# Fitting a helical minibinder to a phenylalanine–tRNA ligase

A surface that mixes charged, hydrophobic and backbone groups poses a chemical problem: a binder must cover the nonpolar parts without leaving polar groups buried and unpartnered. The site considered here, on the phenylalanine–tRNA ligase of Gualtarvirus, is such a surface, built from a helix, neighbouring strands and their loops. The binder is a helical protein of 94 residues. All structures and binding outcomes below are computational predictions, not measurements.

Target sequence: MASGDFSVINTNLIISALDYYKDNFKPLSVPTYITEKHNRKTAGNHKLLKHDNLTYVGSAEQSFIQMYEEGLLKDGAYCAITPCHRDEVLDETHLEVFLKLELIIIGKNETDYVLGEALRFFSQECGNSFMSIEPSGNRNDEMDIIINGIEVGSYGSDIMSDGKIYTYGTGLAEPRFSYAITKGN

Starting binder: MKRKFQFLIRIVKLLIDEAENDEKVNVKLKGGKPFKNFADAVMSFLGYVSRFVSEVDEDELDEEEKELREELKETAEELKKLVEKVLERRKKRQ

A model of the two together, with the target as the first chain:
Amino acid sequence: MASGDFSVINTNLIISALDYYKDNFKPLSVPTYITEKHNRKTAGNHKLLKHDNLTYVGSAEQSFIQMYEEGLLKDGAYCAITPCHRDEVLDETHLEVFLKLELIIIGKNETDYVLGEALRFFSQECGNSFMSIEPSGNRNDEMDIIINGIEVGSYGSDIMSDGKIYTYGTGLAEPRFSYAITKGN
Amino acid sequence: MKRKFQFLIRIVKLLIDEAENDEKVNVKLKGGKPFKNFADAVMSFLGYVSRFVSEVDEDELDEEEKELREELKETAEELKKLVEKVLERRKKRQ
Repeated sequence: MASGDFSVINTNLIISALDYYKDNFKPLSVPTYITEKHNRKTAGNHKLLKHDNLTYVGSAEQSFIQMYEEGLLKDGAYCAITPCHRDEVLDETHLEVFLKLELIIIGKNETDYVLGEALRFFSQECGNSFMSIEPSGNRNDEMDIIINGIEVGSYGSDIMSDGKIYTYGTGLAEPRFSYAITKGN
Repeated sequence: MKRKFQFLIRIVKLLIDEAENDEKVNVKLKGGKPFKNFADAVMSFLGYVSRFVSEVDEDELDEEEKELREELKETAEELKKLVEKVLERRKKRQ
């Protein structure tokens, strides 16, 4: 049971994260599967798991993008807790499944603000673990938060298809965060 | 390169603001493990900034970019001193 055991998700920590972020980010329910067109905007060439004619999201970021571009969201700060599927799995037929609280601000580049909120939350929650931050090599002007050598969050900005700027960030991802802090103990 | 300098300066300024708030309001982080966790993150980032500043090819920078590089160096040093001061103060109390 080293990793990928989804029965180990710390639900109380997810609740604590929501309580922390909800004052400044309006919680929404977002689609867990979206069109491949919208999913590809951030997934690149990664494998996408299909559900009929739709694809499962790797992050609520893609869900927010689809909602915005369909006219369902306006400028503002939101968050969502979403089951996510990513091509980081042990074999070709099984993708990593995790639960992620995603943060978004539509209309502004506030990467620094969102990073700061996450740093404060993780500083309170990571106990004796070693936390670091560094620029990411994955997307321009992206910062990562790393605990015990494991990336637990990414923070940056990008643009919608109509040129609207938005900021994205990880509020919490489980079970990856719990794994990261256990690794240091 | 201008964008990268501006981005890093924004992050350094954020970290200064966070460090100043913790120093002024010890109650938020109780002056203990949460601040040490924050400080570890800051020092790791300042290591990256130091390497980036020292490794950038000066011949590839225009005058504005040279000014931004100096601003980054100055604000990073300010942040380093602030965090070191708080960490040293806590060592003496233990």

Binder helix 1 lies near target D112 and M143, while helix 2 runs from target S123 towards P135. Each trial makes several substitutions in the reference, the best design so far. Substituted residues always belong to the binder.

## Helix 1 and the target helix

Trial 1 makes L14->T/F45->L/V53->T, and predicted binding improves over the starting design. L14 rests against target D112, L115 and G116, whereas T14 touches only D112 and hydrogen-bonds to it. A hydroxyl is plausibly a better neighbour for a carboxylate than a hydrocarbon is. L45 keeps the contacts of F45 with target I133 and M143, position 53 stays off the interface, and the backbone of binder F38 gains a hydrogen bond to target S123. The credit cannot be divided, and all three substitutions enter the reference.

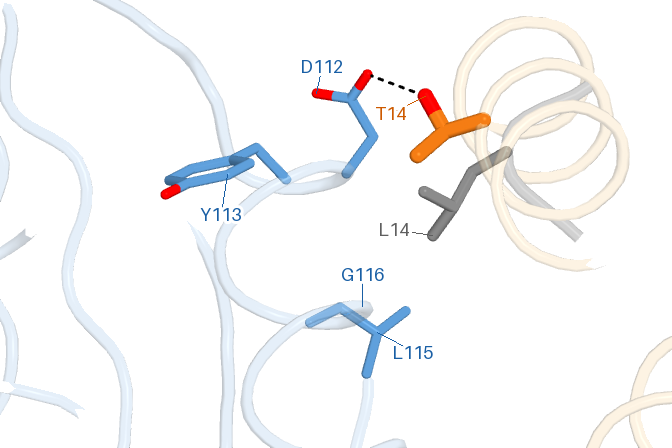
L14->T beside target D112, Y113, L115 and G116, with the old side chain gray, the new one orange and target residues blue. Dashes in these pictures mark polar contacts in a single prediction; a bond that most other predictions lack is treated as absent in the text.

Consider R3->E/I11->L/P34->I/L82->F in trial 2, which hurts predicted binding. R3 forms a salt bridge with target D141; glutamate carries the same charge as that partner and makes no lasting contact. L11 keeps target D112 and L115 but loses M143, and binder R10 loses its hydrogen bond to the target N109 backbone. I34 adds target S123 to the proline's contact with Q124, while position 82 remains away from the target. The charge reversal is a reasonable suspect, though not an isolated one. The reference stands.

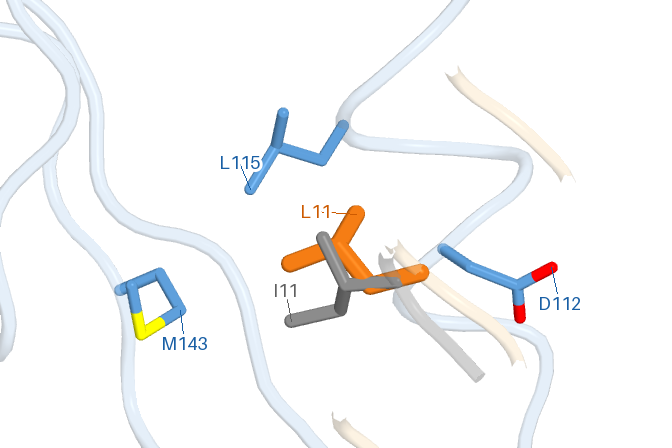
I11->L with target D112, L115 and M143.

## Helix 2 and its flanking contacts

For the R10->F/F38->L/D40->S variant of trial 3, the predicted verdict is a greatly impaired binder. No reliable placement emerges, so only the old contacts can inform us. R10 pairs with target D112 and bonds to the N109 backbone, roles that a phenylalanine side chain cannot fill. F38 lies against target L119, and D40 against F130. Removing a salt bridge while shrinking both residues may leave too little to hold the helices in place.

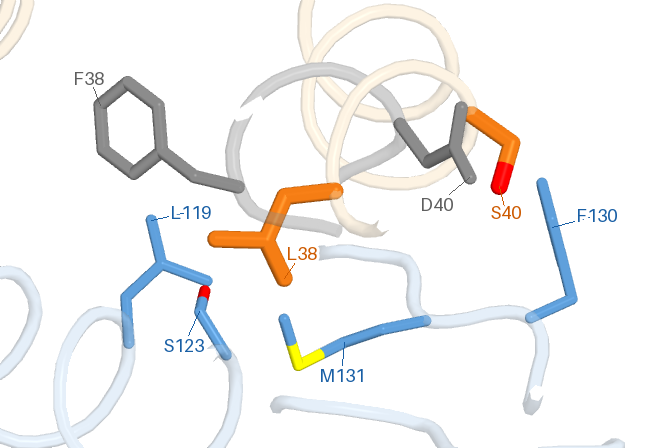
F38->L/D40->S overlaid on the reference pose, near target L119, S123, F130 and M131.

If the binder is given D40->F/A41->Q, as in trial 4, it is predicted to bind far worse. The model finds no convincing arrangement. In the reference, D40 touches target F130, and A41 nestles against M131, S132 and I133, close enough for a backbone-to-backbone hydrogen bond with M131. So close an approach probably leaves little room for glutamine, although the new aromatic ring at position 40 may also interfere.

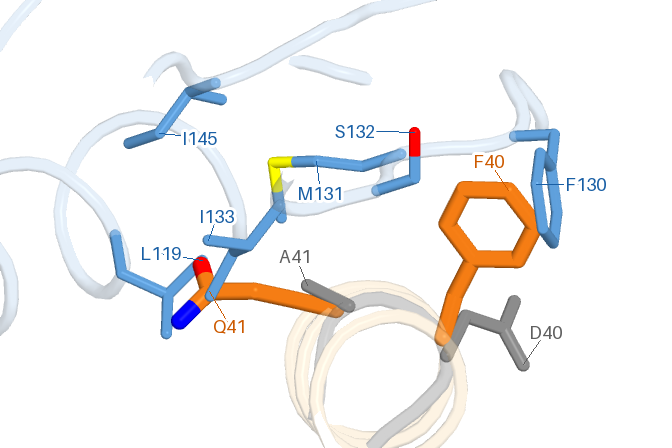
D40->F/A41->Q overlaid on the reference pose, near target L119, F130, M131, S132 and I133.

When R10->H/P34->H/F38->N is introduced in trial 5, the complex is predicted to be much weaker. Its geometry is too uncertain to read. Histidine is shorter than arginine and mostly neutral, so it is probably a poor replacement opposite target D112. Asparagine puts a polar amide where F38 covers target L119, and H34 replaces the proline beside target Q124. Both charge pairing and hydrophobic burial may suffer.

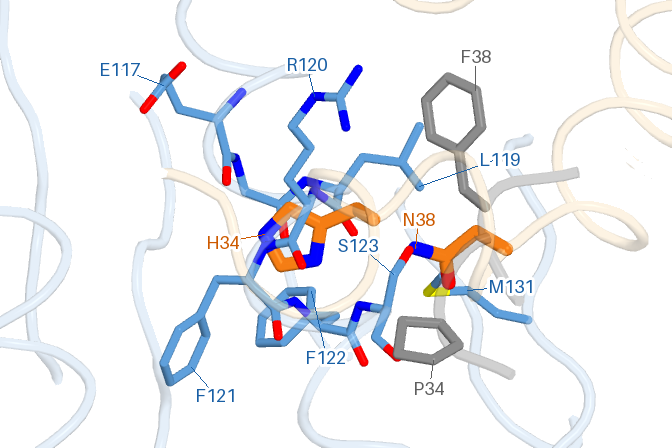
P34->H/F38->N overlaid on the reference pose, near target L119, R120, S123 and M131.

Trial 6 makes K4->Y/P34->I/F38->L/L45->M, and predicted binding deteriorates sharply versus the reference. L38 only grazes target S123 and M131, losing both the L119 contact and the backbone hydrogen bond to S123. M45 keeps target M143 but lets go of I133, which binder L15 now touches. Y4, like the lysine it replaces, makes only glancing contact, and I34 stays against target Q124. The losses at position 38 suggest that leucine cannot stand in for the aromatic ring. The trial 1 design remains the reference.

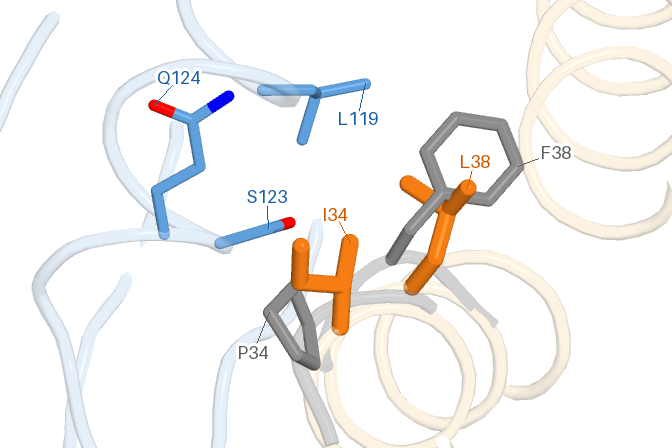
F38->L/P34->I with target L119, S123 and Q124.

## The centre of the interface and its rim

Consider I11->L/K33->Q in trial 7, which helps predicted binding. L11 retains target D112 but gives up the isoleucine's contacts with L115 and M143. Q33 sits against target N128, as the lysine does, with a neutral amide in place of a positive charge. These contacts do not explain the gain. Leucine's greater preference for helices might contribute, but I11->L also occurs in the poorer variant of trial 2. Both substitutions are carried forward.

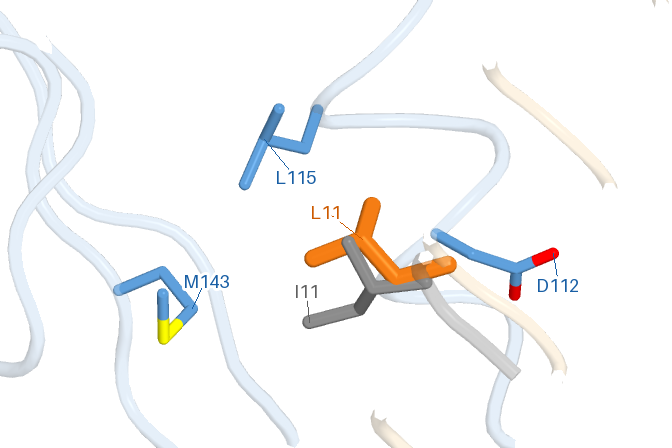
I11->L with target D112, L115 and M143.

For the F7->M/F38->V variant of trial 8, the predicted verdict is a severely impaired binder. M7 keeps target T111 and M143 but loses D141, and V38 touches target L119 without the backbone hydrogen bond to S123. The whole binder shifts. Its K4, L11 and Q33 pick up target D141, L115 and Q124, respectively, while T14 no longer rests on target D112 and K28 loses a backbone hydrogen bond to target Q124. The two rigid rings may help seat the helices in a way that smaller or more flexible side chains cannot.

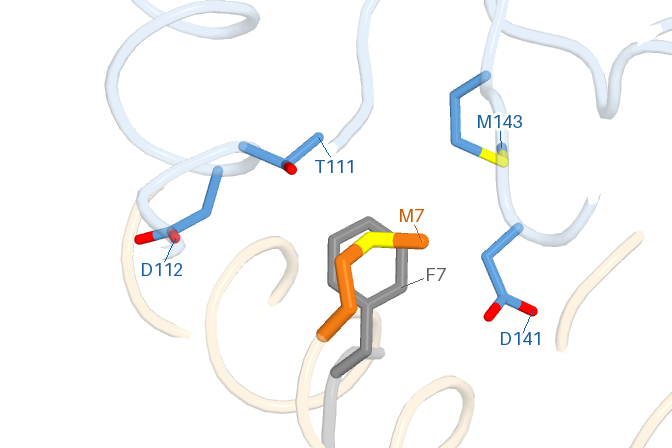
F7->M with target T111, D112, D141 and M143.

If the binder is given D22->I/E23->A/G32->N/P34->I, as in trial 9, it is predicted to bind better. I34 reaches target S123 as well as Q124, and neighbouring Q33 now lies against target G127 and hydrogen-bonds to its backbone. I22 just brushes target R120, while positions 23 and 32 make no sustained contact. Binder K28 loses its backbone hydrogen bond to target Q124, and L29 leaves target R120.

Replacing glycine and proline may reshape the start of helix 2 to suit the target loop. However, P34->I also appears in the poorer variants of trials 2 and 6, so it does not ensure a gain. All four substitutions join the reference.

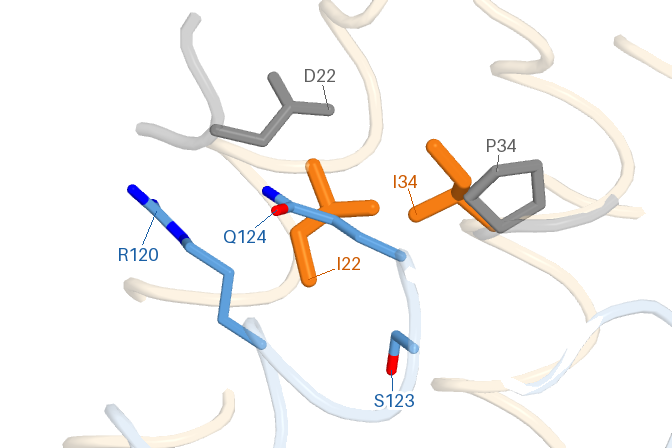
D22->I/P34->I with target R120, S123 and Q124.

When L11->F/I34->V/Y48->F is introduced in trial 10, the modelled complex is far weaker. No dependable structure results. Phenylalanine adds bulk where L11 meets target D112, valine shortens the side chain against target S123 and Q124, and the ring beside target P135 loses its hydroxyl. Crowding at position 11 is one possible cause, but the three effects cannot be separated.

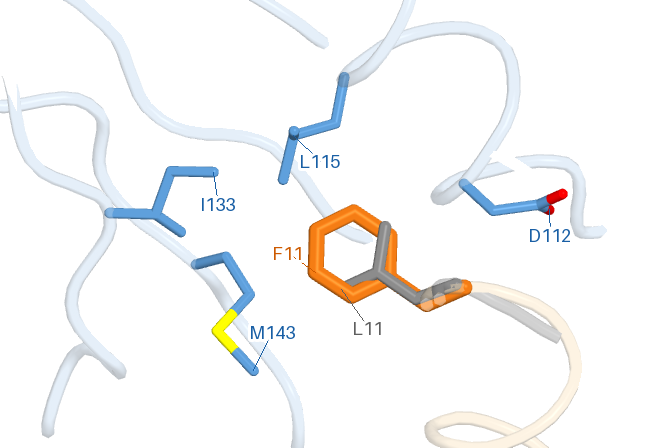
L11->F overlaid on the reference pose, near target D112, L115, I133 and M143.

Trial 11 makes R10->H/L11->Q, and predicted binding falls far below that of the reference. Both original residues contact target D112, the arginine through a salt bridge. The variant adopts a different pose, with H10 touching target F6 and bonding to its backbone, and Q11 bonding to the target backbone at S7 and I9 and touching F98. These new hydrogen bonds do not compensate. As in trials 3 and 5, replacing R10 accompanies loss of the original placement, which suggests an anchoring role.

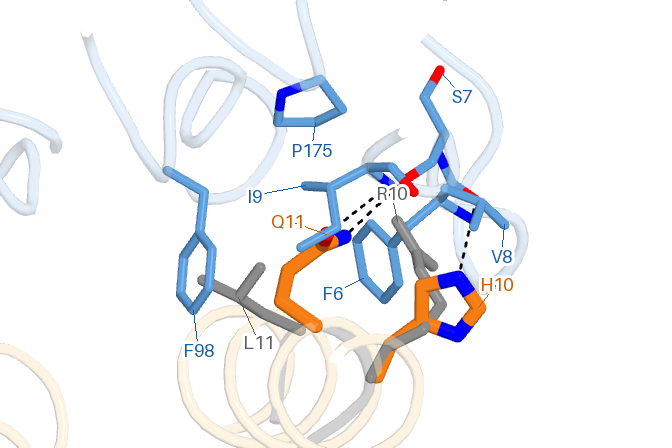
R10->H/L11->Q near target F6, S7, I9 and F98, with the old binder overlaid on the new pose.

## The target loop and strand edge

Consider N37->H/A41->P in trial 12, which badly hurts predicted binding. H37 still touches target S123 and C126 and bonds to the G127 backbone, but loses the asparagine's hydrogen bond to the S123 backbone. P41 keeps the alanine's neighbours, target L119, M131, S132 and I133, yet the backbone hydrogen bond with M131 disappears. Proline has no amide hydrogen to donate and tends to distort helices. Binder Q33 also detaches from target G127 and N128. Similar packing, it appears, does not make up for missing hydrogen bonds.

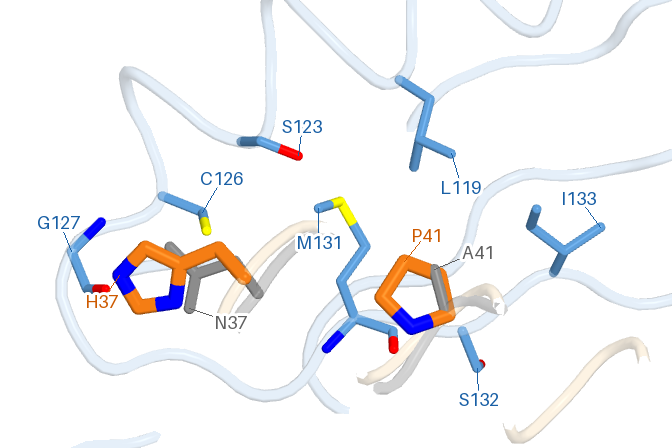
N37->H/A41->P with target L119, S123, C126, G127, M131, S132 and I133.

For the N21->P/N37->W/Y48->F variant of trial 13, the predicted verdict is a much poorer binder. The model cannot place it with confidence. The compact amide of N37 links the target backbone at S123 and G127, an arrangement that tryptophan is unlikely to reproduce. N21 only skims target R120, but proline there may disturb helix 1. Y48->F again removes the hydroxyl near target P135, with unknown individual effect.

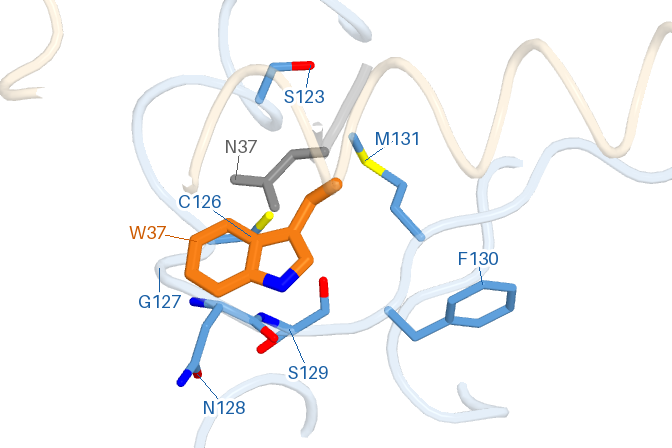
N37->W overlaid on the reference pose, near target S123, C126, G127 and N128.

If the binder is given R3->N/F7->K/S44->Y, as in trial 14, it is expected to bind much worse. No trustworthy pose is found. Asparagine cannot keep the salt bridge of R3 with target D141, and lysine brings a charge to where F7 covers target T111, D141 and M143. S44 touches target S132 and hydrogen-bonds to the I133 backbone, in a space probably too tight for tyrosine. Any of these changes could be costly.

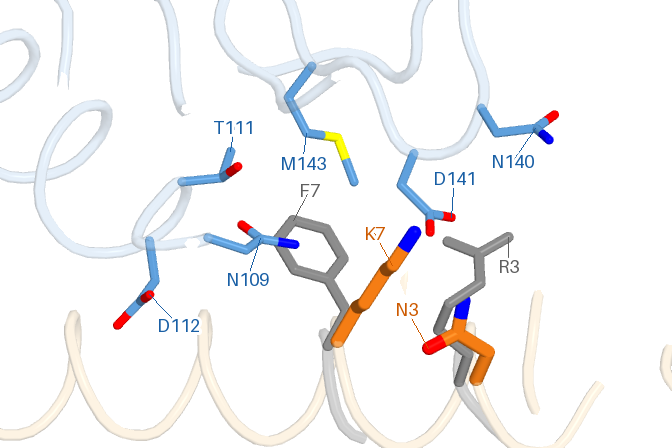
R3->N/F7->K overlaid on the reference pose, near target T111, D112, D141 and M143.

When S44->H/Y48->I is introduced in trial 15, the complex is expected to be far weaker. Its arrangement remains unresolved. Histidine, like tyrosine, is much larger than the serine that bonds to the target I133 backbone. Isoleucine removes the flat aromatic face lying against target P135, a pairing that proline rings often favor. Both changes plausibly loosen this end of helix 2, and the reference stands.

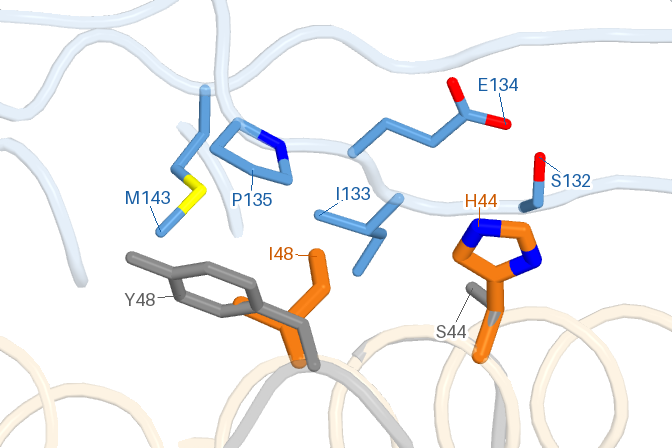
S44->H/Y48->I overlaid on the reference pose, near target S132, I133, E134 and P135.

## What the target asks of a binder

The best design is that of trial 9, which also carries the substitutions of trials 1 and 7. It is predicted to bind far better than the starting design, with a confidently modelled interface.

Final binder: MKRKFQFLIRLVKTLIDEAENIAKVNVKLKGNQIFKNFADAVMSLLGYVSRFTSEVDEDELDEEEKELREELKETAEELKKLVEKVLERRKKRQ

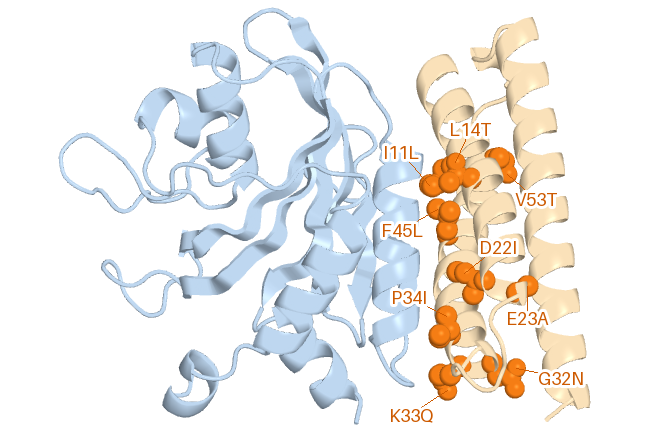
The final complex, with the target pale blue, the binder pale orange and side chains that differ from the start as orange spheres.

Because every trial combines substitutions, preferences at single positions remain inferences. On binder helix 1, the predictions favor R3 and R10 opposite target D141 and D112, a small hydroxyl-bearing T14 beside D112, and aromatic F7 over target M143. An aliphatic residue suits position 11, and binder E18 pairs with target R120 despite lying near target E117.

On helix 2, they favor Q33 and N37 as hydrogen-bond partners for the target backbone, with I34 alongside. F38, L45 and Y48 supply hydrophobic cover for target L119, I133 and P135, respectively, and D40 rests against target F130. Small residues, A41 and S44, let the helix approach the strand closely enough to bond to its backbone.

The predictions argue against removing the arginines, replacing the rings at positions 7, 38 and 48, enlarging positions 37, 41 and 44, or putting proline at position 41. They favor a binder that is positively charged opposite the aspartates, hydrophobic over the nonpolar patches, and compact where the target exposes its backbone.